# A nanobody at the surface of a DUF930 protein

The starting design is a nanobody (VHH) that lays its CDR3 along the helices of a DUF930 domain-containing protein from Hyphomicrobiales, while CDR2 and part of the framework meet nearby loops. Structures and changes in binding alike come from computation, not observation.

Target sequence, possibly one domain of the protein: MKYASCPFAAGFIYIIATTNVFAINALETQQLEQLDTQTRLEQRCDIEAMERLHKDTKWSPDKVLAYAYSDPKTGHHSIKAEGAAFRAKGKWYHLSYNCIAEDNHITIKSFDYKIGKLIPRKNWEKHYLVP

Starting nanobody, numbered sequentially like the target: QVQLQESGGGLVQAGGSLRLSCAASGNISSFNVAGWYRQAPGKEREFVASIILNGRTIYADSVKGRFTISRDNAKNTVYLQMNSLKPEDTAVYYCAVGASGSVILRGSYDYWGQGTQVTVSS

In silico complex, binder last:
């Protein structure tokens, strides 16, 4: 079988080995690039939170809110959102994340997060968490 | 269900002003975010401005300082005041509302209007 000598499998292995976790599409990139640099960072980091929760866990979040319980702390290329929340399957959960991006605020250098407890429905309204 | 209807578009000379309105059939204070997007011929729909239930506003760089988004919960309406208009602002303008903090991505908005044409002549 001549297929055992095919180099294409080795070439695809190299491509797969360099796969990045920031898999936003070209339209999303274009939209983000039209924002001022600070807003771009905030939006990109929320997208990364949704992507990471979807990829690393069984959660399928449809909403992330970085400032539900407190304002995020921001640096030049970083956001620390200790009071975040996400919604999945009609319920809101506490979230904290630490996000660091490259200078373009599109490419993520590092992203860490911690999922917290379910937020009781009685607390949603005062924290801008819609059903 | 919520239905959104834009109005206030039209033809205006460069340097002029227009005020767009977005009337909602439902209670817009039930949504965390309301915003405006625009689409020029042959281009992708782009973010213009948003307002969040806590009062925070966000603007695209190209309109910052010229456009002002606001909302009137009693009238169930979102506004976009557009000043110092340029030919580059010519587009169909759409309003949208949603429950997400991700105010940029079109997938984050649950309901969209049908659009209103704004044409800025030089």
């Amino acid at each position: 079988m001549k297929y055992a000598s095919c180099p294409f499998a080795a070439g695809f292995i190299y491509i797969i080995a360099t796969t990045n976790v920031f898999a936003i599409n070209a339209l999303e990139t274009q939209q983000l690039e039209q924002l001022d640099t600070q807003t771009r960072l905030e939006q990109r980091c929320d997208i990364e939170a949704m992507e990471r929760l979807h990829k690393d866990t069984k959660w399928s979040p449809d909403k992330v809110l970085a400032y539900a319980y407190s304002d995020p702390k921001t640096g030049h290329h970083s956001i620390k959102a200790e009071g975040a929340a996400f919604r999945a399957k009609g319920k809101w959960y506490h979230l904290s994340y630490n996000c660091i991006a490259e200078d373009n605020h599109i490419t993520i250098k590092s992203f860490d997060y911690k999922i917290g407890k379910l937020i009781p429905r009685k607390n949603w309204e005062k924290h801008y968490l819609v059903p | 269900q919520v239905q959104l209807q834009e109005s206030g578009g039209g033809l205006v000379q460069a340097g002029g002003s227009l005020r767009l309105s977005c009337a909602a059939s439902g209670n817009i204070s039930s949504f965390n975010v309301a915003g405006w997007y625009r689409q020029a011929p042959g281009k992708e729909r782009e973010f213009v401005a948003s307002i969040i239930l806590n009062g925070r506003t966000i603007y695209a760089d190209s309109v910052k300082g010229r456009f002002t988004i606001s909302r009137d919960n009693a009238k169930n309406t979102v506004y976009l005041q557009m000043n110092s208009l340029k030919p580059e602002d010519t587009a169909v303008y759409y309003c949208a509302v949603g429950a997400s903090g991700s105010v940029i991505l079109r997938g984050s908005y649950d309901y969209w209007g049908q659009g209103t044409q704004v044409t800025v002549s030089s």

The binder's Ile104 and Leu105 rest against target residues including Gln31, Leu35 and Ile47, and its CDR3 backbone hydrogen-bonds to target Gln43. Binder Ile52 meets target Tyr67, while binder Leu53 and Asn54 meet target Tyr128. Each step makes replacements in the baseline, the best design so far.

## Where the CDR loops meet the target

Does p.Asn32Asp with p.Ser100Tyr leave the target bound more firmly than the baseline does? No, less firmly, the prediction says. Binder Asn32 in CDR1 grazes target Leu65, Tyr67, Tyr128 and Val130, and binder Ser100 in CDR3 lies against target Lys63. The variant cannot be placed reliably, so neither replacement can be singled out, and both are dropped.

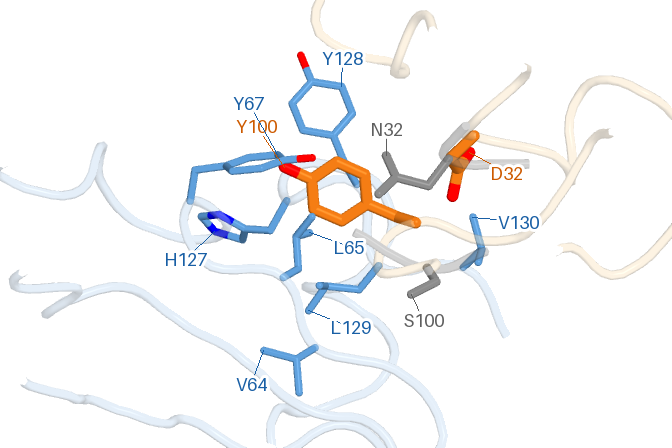
Here p.Ser100Tyr and p.Asn32Asp are overlaid on the earlier pose near target Leu65, Tyr67, Tyr128 and Val130, with old side chains gray, new ones orange and target residues blue. These views use one predicted model apiece and draw its polar contacts as dashes; the text goes by what most predictions agree on, which may be fewer bonds.

Is p.Ser30Arg something we would regret ordering? Probably; predicted binding gets worse. Binder Ser30 in CDR1 only brushes target Val130, and with arginine the pose becomes uncertain. So light a contact does not explain the loss. We keep serine.

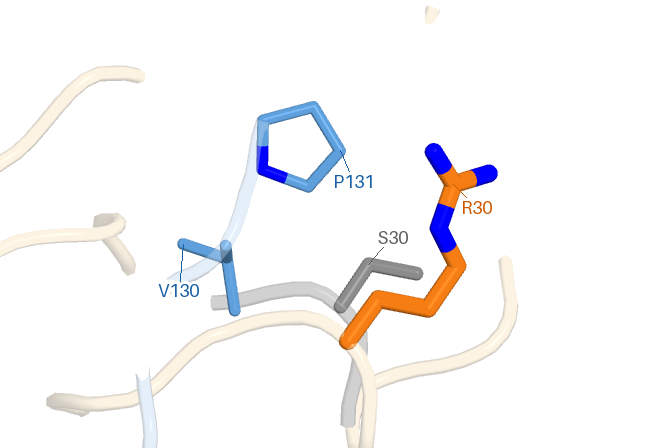
The replacement p.Ser30Arg is shown with target Val130 and Pro131.

With p.Asn54Trp and p.Ser102Tyr, does the binder become less sticky? Yes, it is modelled as less sticky. Binder Asn54 leans on target Tyr128, and binder Ser102 skims target Gln43, Asp46, Met50 and Val64. Either large ring might crowd the interface, but without a trustworthy pose we cannot tell. The baseline stands.

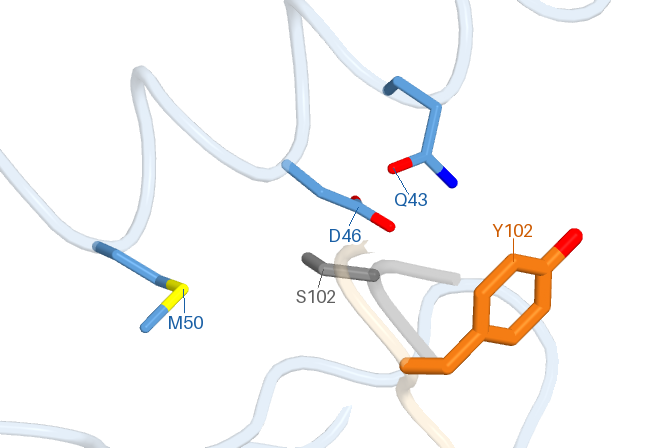
The replacement p.Ser102Tyr is shown with target Gln43, Asp46 and Met50.

So if we introduce p.Ala99Asn and p.Ser102Ile, does binding go down? No, predicted binding rises sharply. Binder Asn99 keeps alanine's contacts with target Lys63 and Val130. Binder Ile102, however, settles against the helical target residues Asp46, Ile47 and Met50, a surface serine hardly reaches. Burying nonpolar atoms there is a plausible source of the gain, though the replacements arrive together. Both enter the baseline.

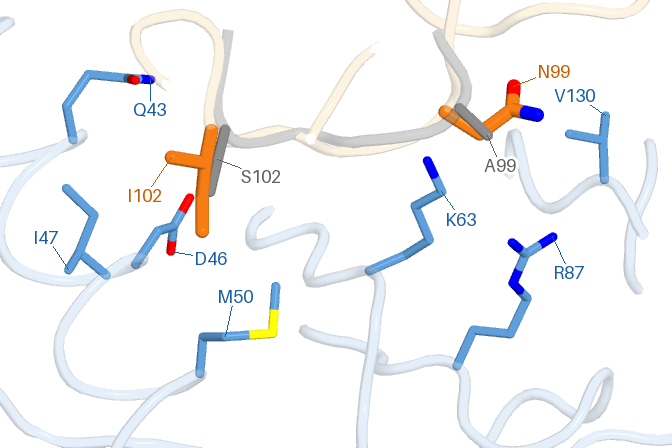
The replacements p.Ser102Ile and p.Ala99Asn are shown with target Asp46, Ile47, Met50, Lys63 and Val130.

Would you expect p.Ser30Leu with p.Ile102Asn to loosen the hold? Yes, the computed hold loosens. Binder Leu30 touches target Val130 as lightly as serine does. Binder Asn102 trades isoleucine's snug contacts for hydrogen bonds to the side chain and backbone of target Gln43. These may not repay the lost nonpolar burial, although Leu30 could share the blame. Neither is kept.

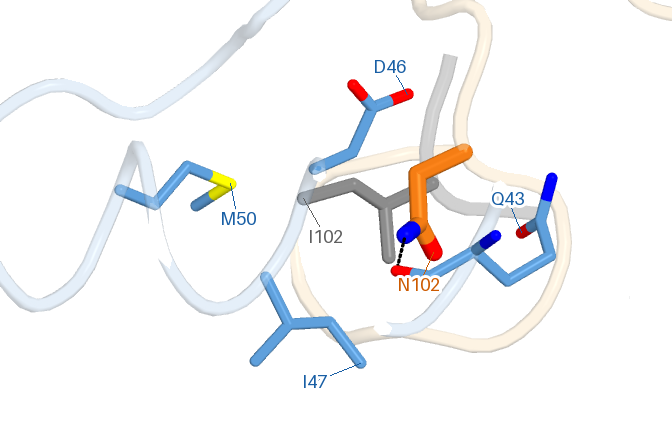
The replacement p.Ile102Asn is shown with target Gln43, Asp46, Ile47 and Met50.

Does p.Asn54Phe with p.Leu105Arg give a firmer grip than the baseline? No, the predicted grip is about as firm. Binder Phe54 still lies on target Tyr128. Binder Arg105 retains leucine's contact with target Ile47 and forms salt bridges with target Glu28 and Glu51, while binder Ile104 loses target Leu35. Charges pay to shed water, so new salt bridges need not bring a net gain. The baseline is unchanged.

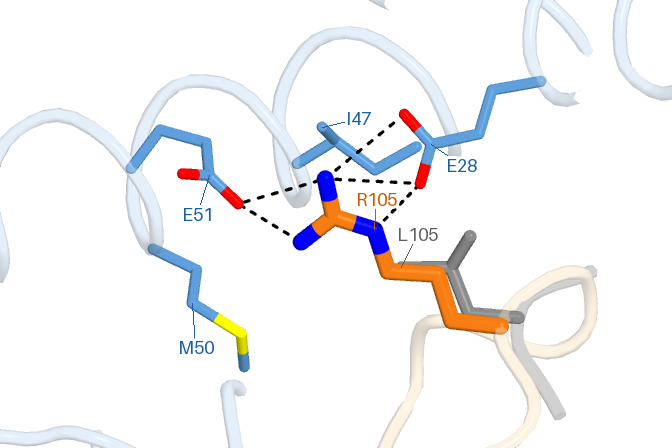
The replacement p.Leu105Arg is shown with target Glu28, Ile47 and Glu51.

## The strand surface and Tyr67

Would we regret ordering p.Asn32Asp, p.Ile52Glu, p.Ile104Val and p.Arg106Leu together? No, predicted binding improves. Binder Asp32 replaces asparagine's glancing contacts with salt bridges to target Lys63 and Arg87, both on strands. Binder Glu52 gives up isoleucine's contact with target Tyr67 and also pairs with that lysine.

In CDR3, binder Val104 preserves isoleucine's contacts with target Gln31, Leu32, Leu35 and Gln43. Binder Leu106 brushes target Leu27, where arginine has no steady partner, and the backbone of binder Asn99 gains a hydrogen bond to target Arg87. Matching acids to a basic patch is an attractive explanation, but no replacement is isolated. All four are carried forward. Notice that Asp32, also present in the opening step, can evidently be accommodated in different company.

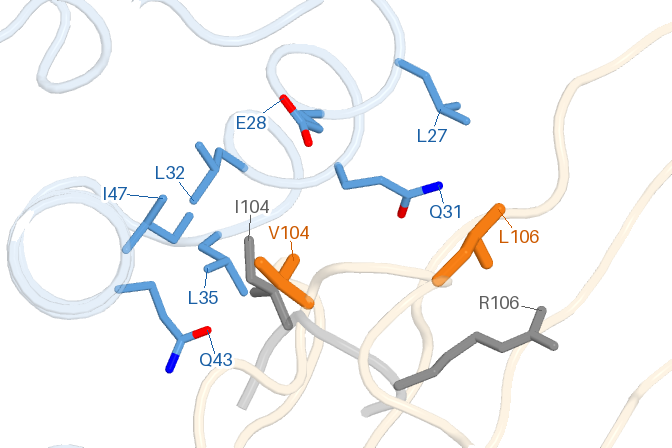
The replacements p.Ile104Val and p.Arg106Leu are shown with target Leu27, Gln31, Leu32, Leu35 and Gln43.

Does p.Arg56Phe make the binder less sticky? No, it is predicted to become much stickier. Binder Arg56 in CDR2 starts out paired with target Glu42, but in the current baseline it simply rests against target Tyr67. Phenylalanine keeps that partner, probably offering a good aromatic surface without an unpaired charge. Binder Asn54 also gains a hydrogen bond to the backbone of target Tyr128, and binder Ile58 reaches target Gln43, although framework hydrogen bonds to target Gln31 disappear. Phe56 joins the baseline.

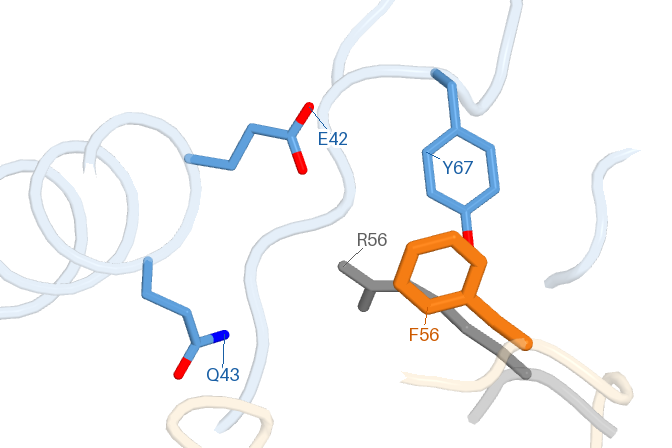
The replacement p.Arg56Phe is shown with target Glu42, Gln43 and Tyr67.

## CDR3 along the helices

If we introduce p.Val104Thr and p.Leu105Met, does binding go down? Yes, it drops steeply in the prediction. Binder Thr104 keeps target Leu35 and a hydrogen bond to target Gln43, but loses valine's contacts with target Gln31 and Leu32. Binder Met105 reaches target Leu32 and lets go of Ile47. The salt bridge from binder Asp32 to target Lys63 also breaks. A hydroxyl in a largely nonpolar spot may unsettle the loop, as may the more flexible methionine. Both are discarded.

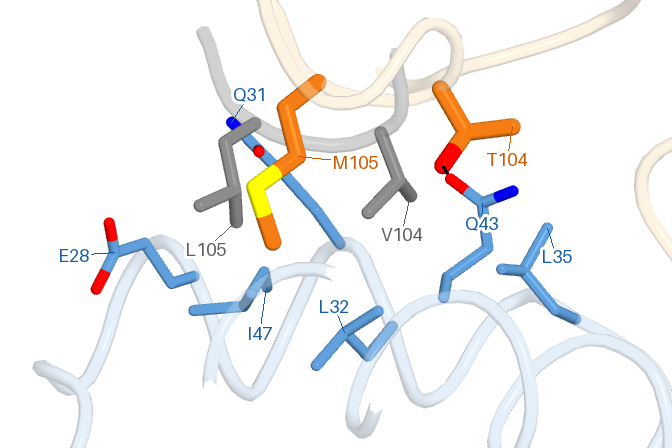
The replacements p.Val104Thr and p.Leu105Met are shown with target Gln31, Leu32, Leu35, Gln43 and Ile47.

Would you expect p.Val103Asn with p.Leu106Arg to loosen the hold? Yes, the modelled hold loosens greatly. In the baseline, the backbone of binder Val103 bonds to target Gln43, and binder Leu106 both touches target Gln31 and bonds to it through its backbone. The variant has no dependable pose. Earlier designs accommodate Arg106, which casts some suspicion on Asn103 without settling the matter. We retain valine and leucine.

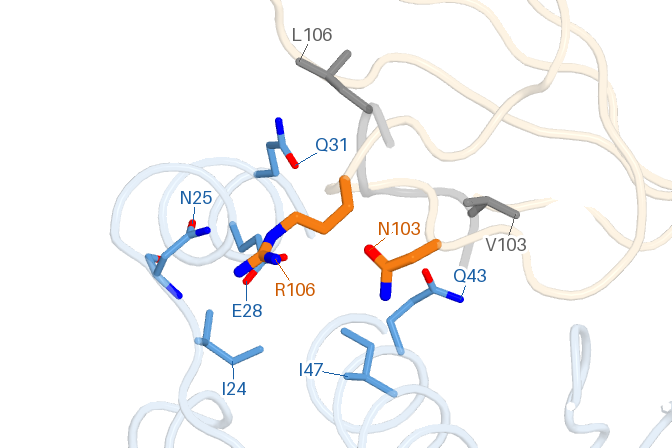
The replacements p.Leu106Arg and p.Val103Asn are overlaid on the earlier pose near target Glu28, Gln31, Gln43 and Ile47.

Does p.Gly101Ile leave the target more firmly bound? No, far less firmly, by the computation. Binder Gly101 uses its backbone to hydrogen-bond with target Gln43 and the backbone of target Asp62. Isoleucine loses these bonds and leans on target Lys63, while binder Leu105 and Leu106 part from target Gln31. Glycine probably permits a close approach or backbone shape that a branched side chain cannot, and it stays.

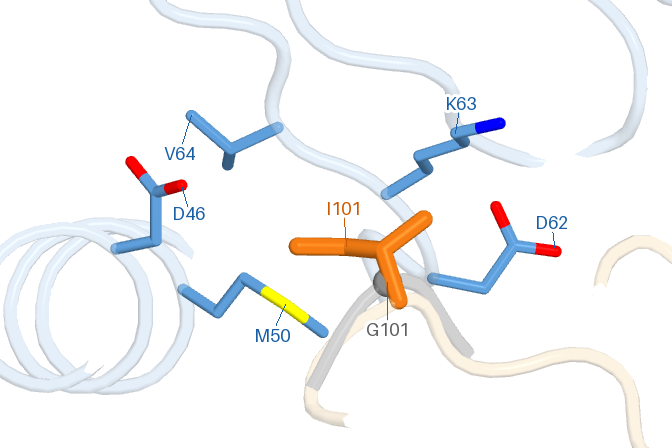
The replacement p.Gly101Ile is shown with target Asp46, Met50, Asp62, Lys63 and Val64.

## Around Arg87, Tyr128 and Val130

Is p.Asp32Ile an order we would regret? Very likely; predicted binding gets much worse. Binder Ile32 still touches target Val130 and adds Trp92, but cannot form aspartate's salt bridges to target Lys63 and Arg87. Binder Asn54 and Leu106 lose hydrogen bonds too. This lone replacement suggests that the charge helps seat the whole binder, so Asp32 remains.

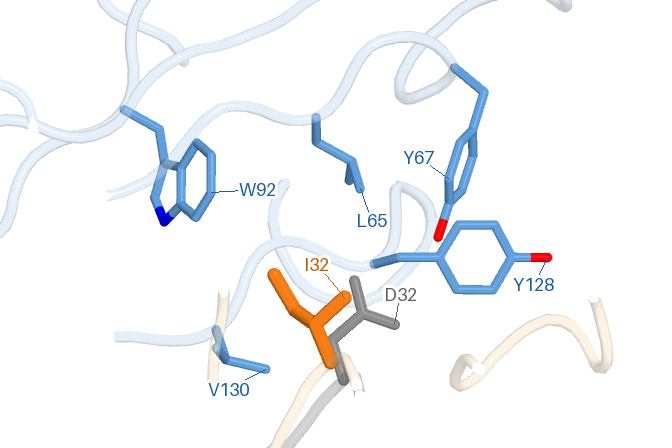
The replacement p.Asp32Ile is shown with the old binder laid onto the new pose, near target Tyr67, Trp92, Tyr128 and Val130.

With p.Leu53Ile, does the binder become less sticky? Yes, less sticky in the model. Binder Leu53 in CDR2 fits against target Val130, which isoleucine only grazes. Binder Asn54 and Gly101 lose their bonds to the target backbone at Tyr128 and Asp62, respectively. The side chains are isomers, so the position of the branch seems to matter. Leucine stays.

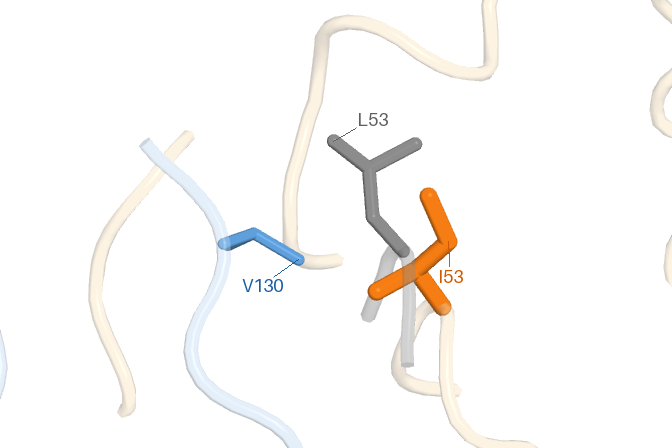
The replacement p.Leu53Ile is shown with target Val130.

So with p.Ile58Ala and p.Asn99Gln, does binding go down? No, predicted binding holds roughly steady. Binder Ala58 gives up isoleucine's contacts with target Thr39 and Gln43. Binder Gln99 keeps the backbone bond to target Arg87, nestles against that residue and bonds to the backbone of target Pro131. A loss and a gain may cancel, or both may be minor. The baseline does not move.

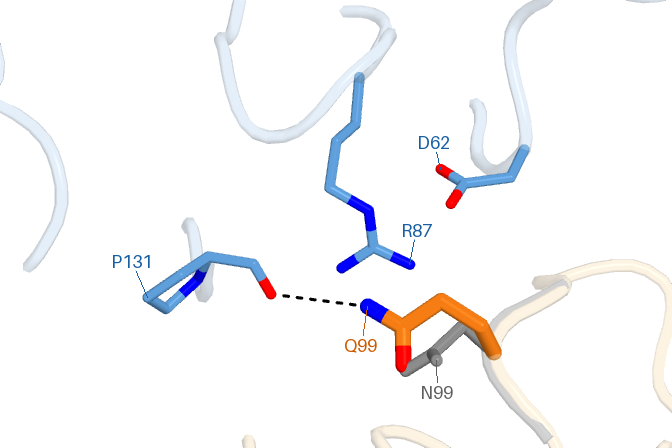
The replacement p.Asn99Gln is shown with target Asp62, Arg87 and Pro131.

Would you expect p.Asn54Tyr to loosen the hold? Yes, it is predicted to loosen. Binder Asn54 hydrogen-bonds to target Tyr67 and the backbone of target Tyr128. Tyrosine spreads over target Glu125, Tyr128 and Val130 but forfeits those bonds, and binder Gly101 loses its bond to target Asp62. The small amide seems better suited here. The earlier, roughly neutral step containing Phe54 uses a baseline that lacks these asparagine bonds, so there may be less to lose there. We keep Asn54.

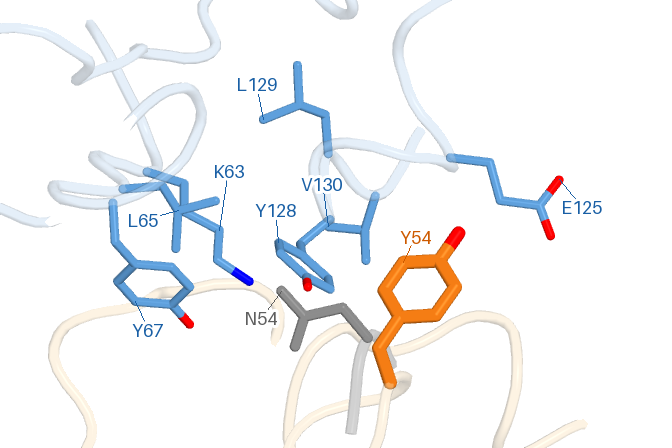
The replacement p.Asn54Tyr is shown with target Tyr67, Glu125, Tyr128 and Val130.

Do p.Asp32Leu, p.Glu52Ala, p.Asn99Ala and p.Ile102Gly together leave the target more firmly bound? No, the prediction is far weaker binding, with no credible pose. They remove the binder's acids facing target Lys63 and Arg87, strip away the side chain covering target Ile47 and Met50, and alter binder position 99, whose backbone bonds to target Arg87. Losing both charge pairing and nonpolar burial probably explains this, though we cannot apportion the damage. None is kept.

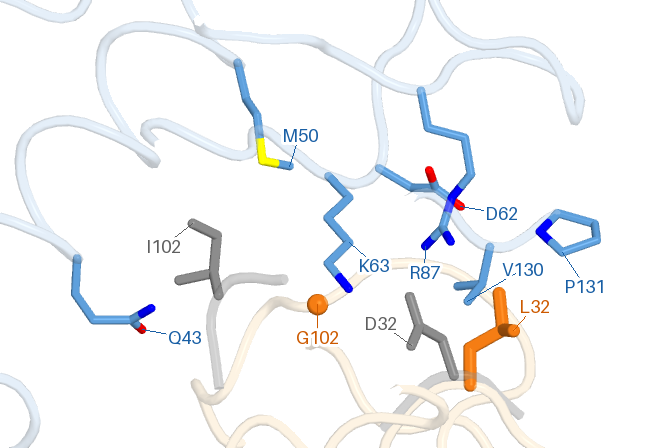
The replacements p.Ile102Gly and p.Asp32Leu are overlaid on the earlier pose near target Met50, Lys63, Arg87 and Val130.

## The interface as a whole

The best design carries p.Asn32Asp, p.Ile52Glu, p.Arg56Phe, p.Ala99Asn, p.Ser102Ile, p.Ile104Val and p.Arg106Leu. Its interface is modelled with confidence, and its predicted binding is far better than the starting design's.

Final sequence: QVQLQESGGGLVQAGGSLRLSCAASGNISSFDVAGWYRQAPGKEREFVASIELNGFTIYADSVKGRFTISRDNAKNTVYLQMNSLKPEDTAVYYCAVGNSGIVVLLGSYDYWGQGTQVTVSS

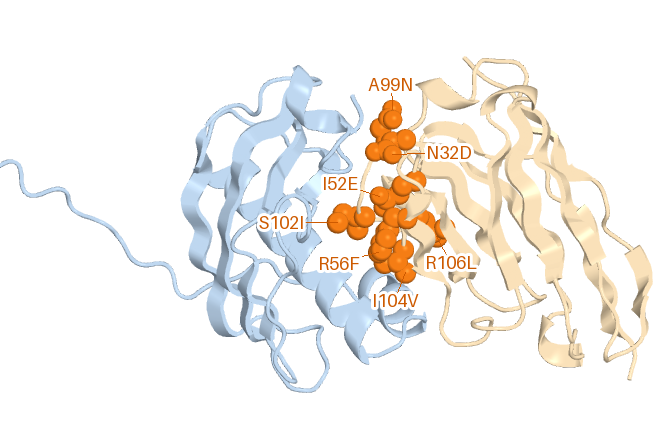
The whole final complex shows the target in pale blue, the binder in pale orange and side chains differing from the start as orange spheres.

What does this target want? Along its helices, the predictions favor a nonpolar CDR3, with Ile102 against target Ile47 and Met50, Val104 against target Leu32 and Leu35, and leucines at 105 and 106, though this evidence comes from combined replacements. They favor Gly101, whose backbone can reach target Gln43 and Asp62.

At target Lys63 and Arg87, they favor acids, most clearly binder Asp32, accompanied by Glu52. In CDR2, they favor aromatic Phe56 against target Tyr67, Leu53 against target Val130, and the small, hydrogen-bonding Asn54 beside target Tyr128. Binder positions 58 and 99 look more negotiable, at least when changed together.

The predictions argue against bulk at binder position 101, a hydrophobic replacement for Asp32, isoleucine at 53, tyrosine at 54 and arginine at 30. More tentatively, they discourage polar side chains from 102 through 104, even when these offer hydrogen bonds.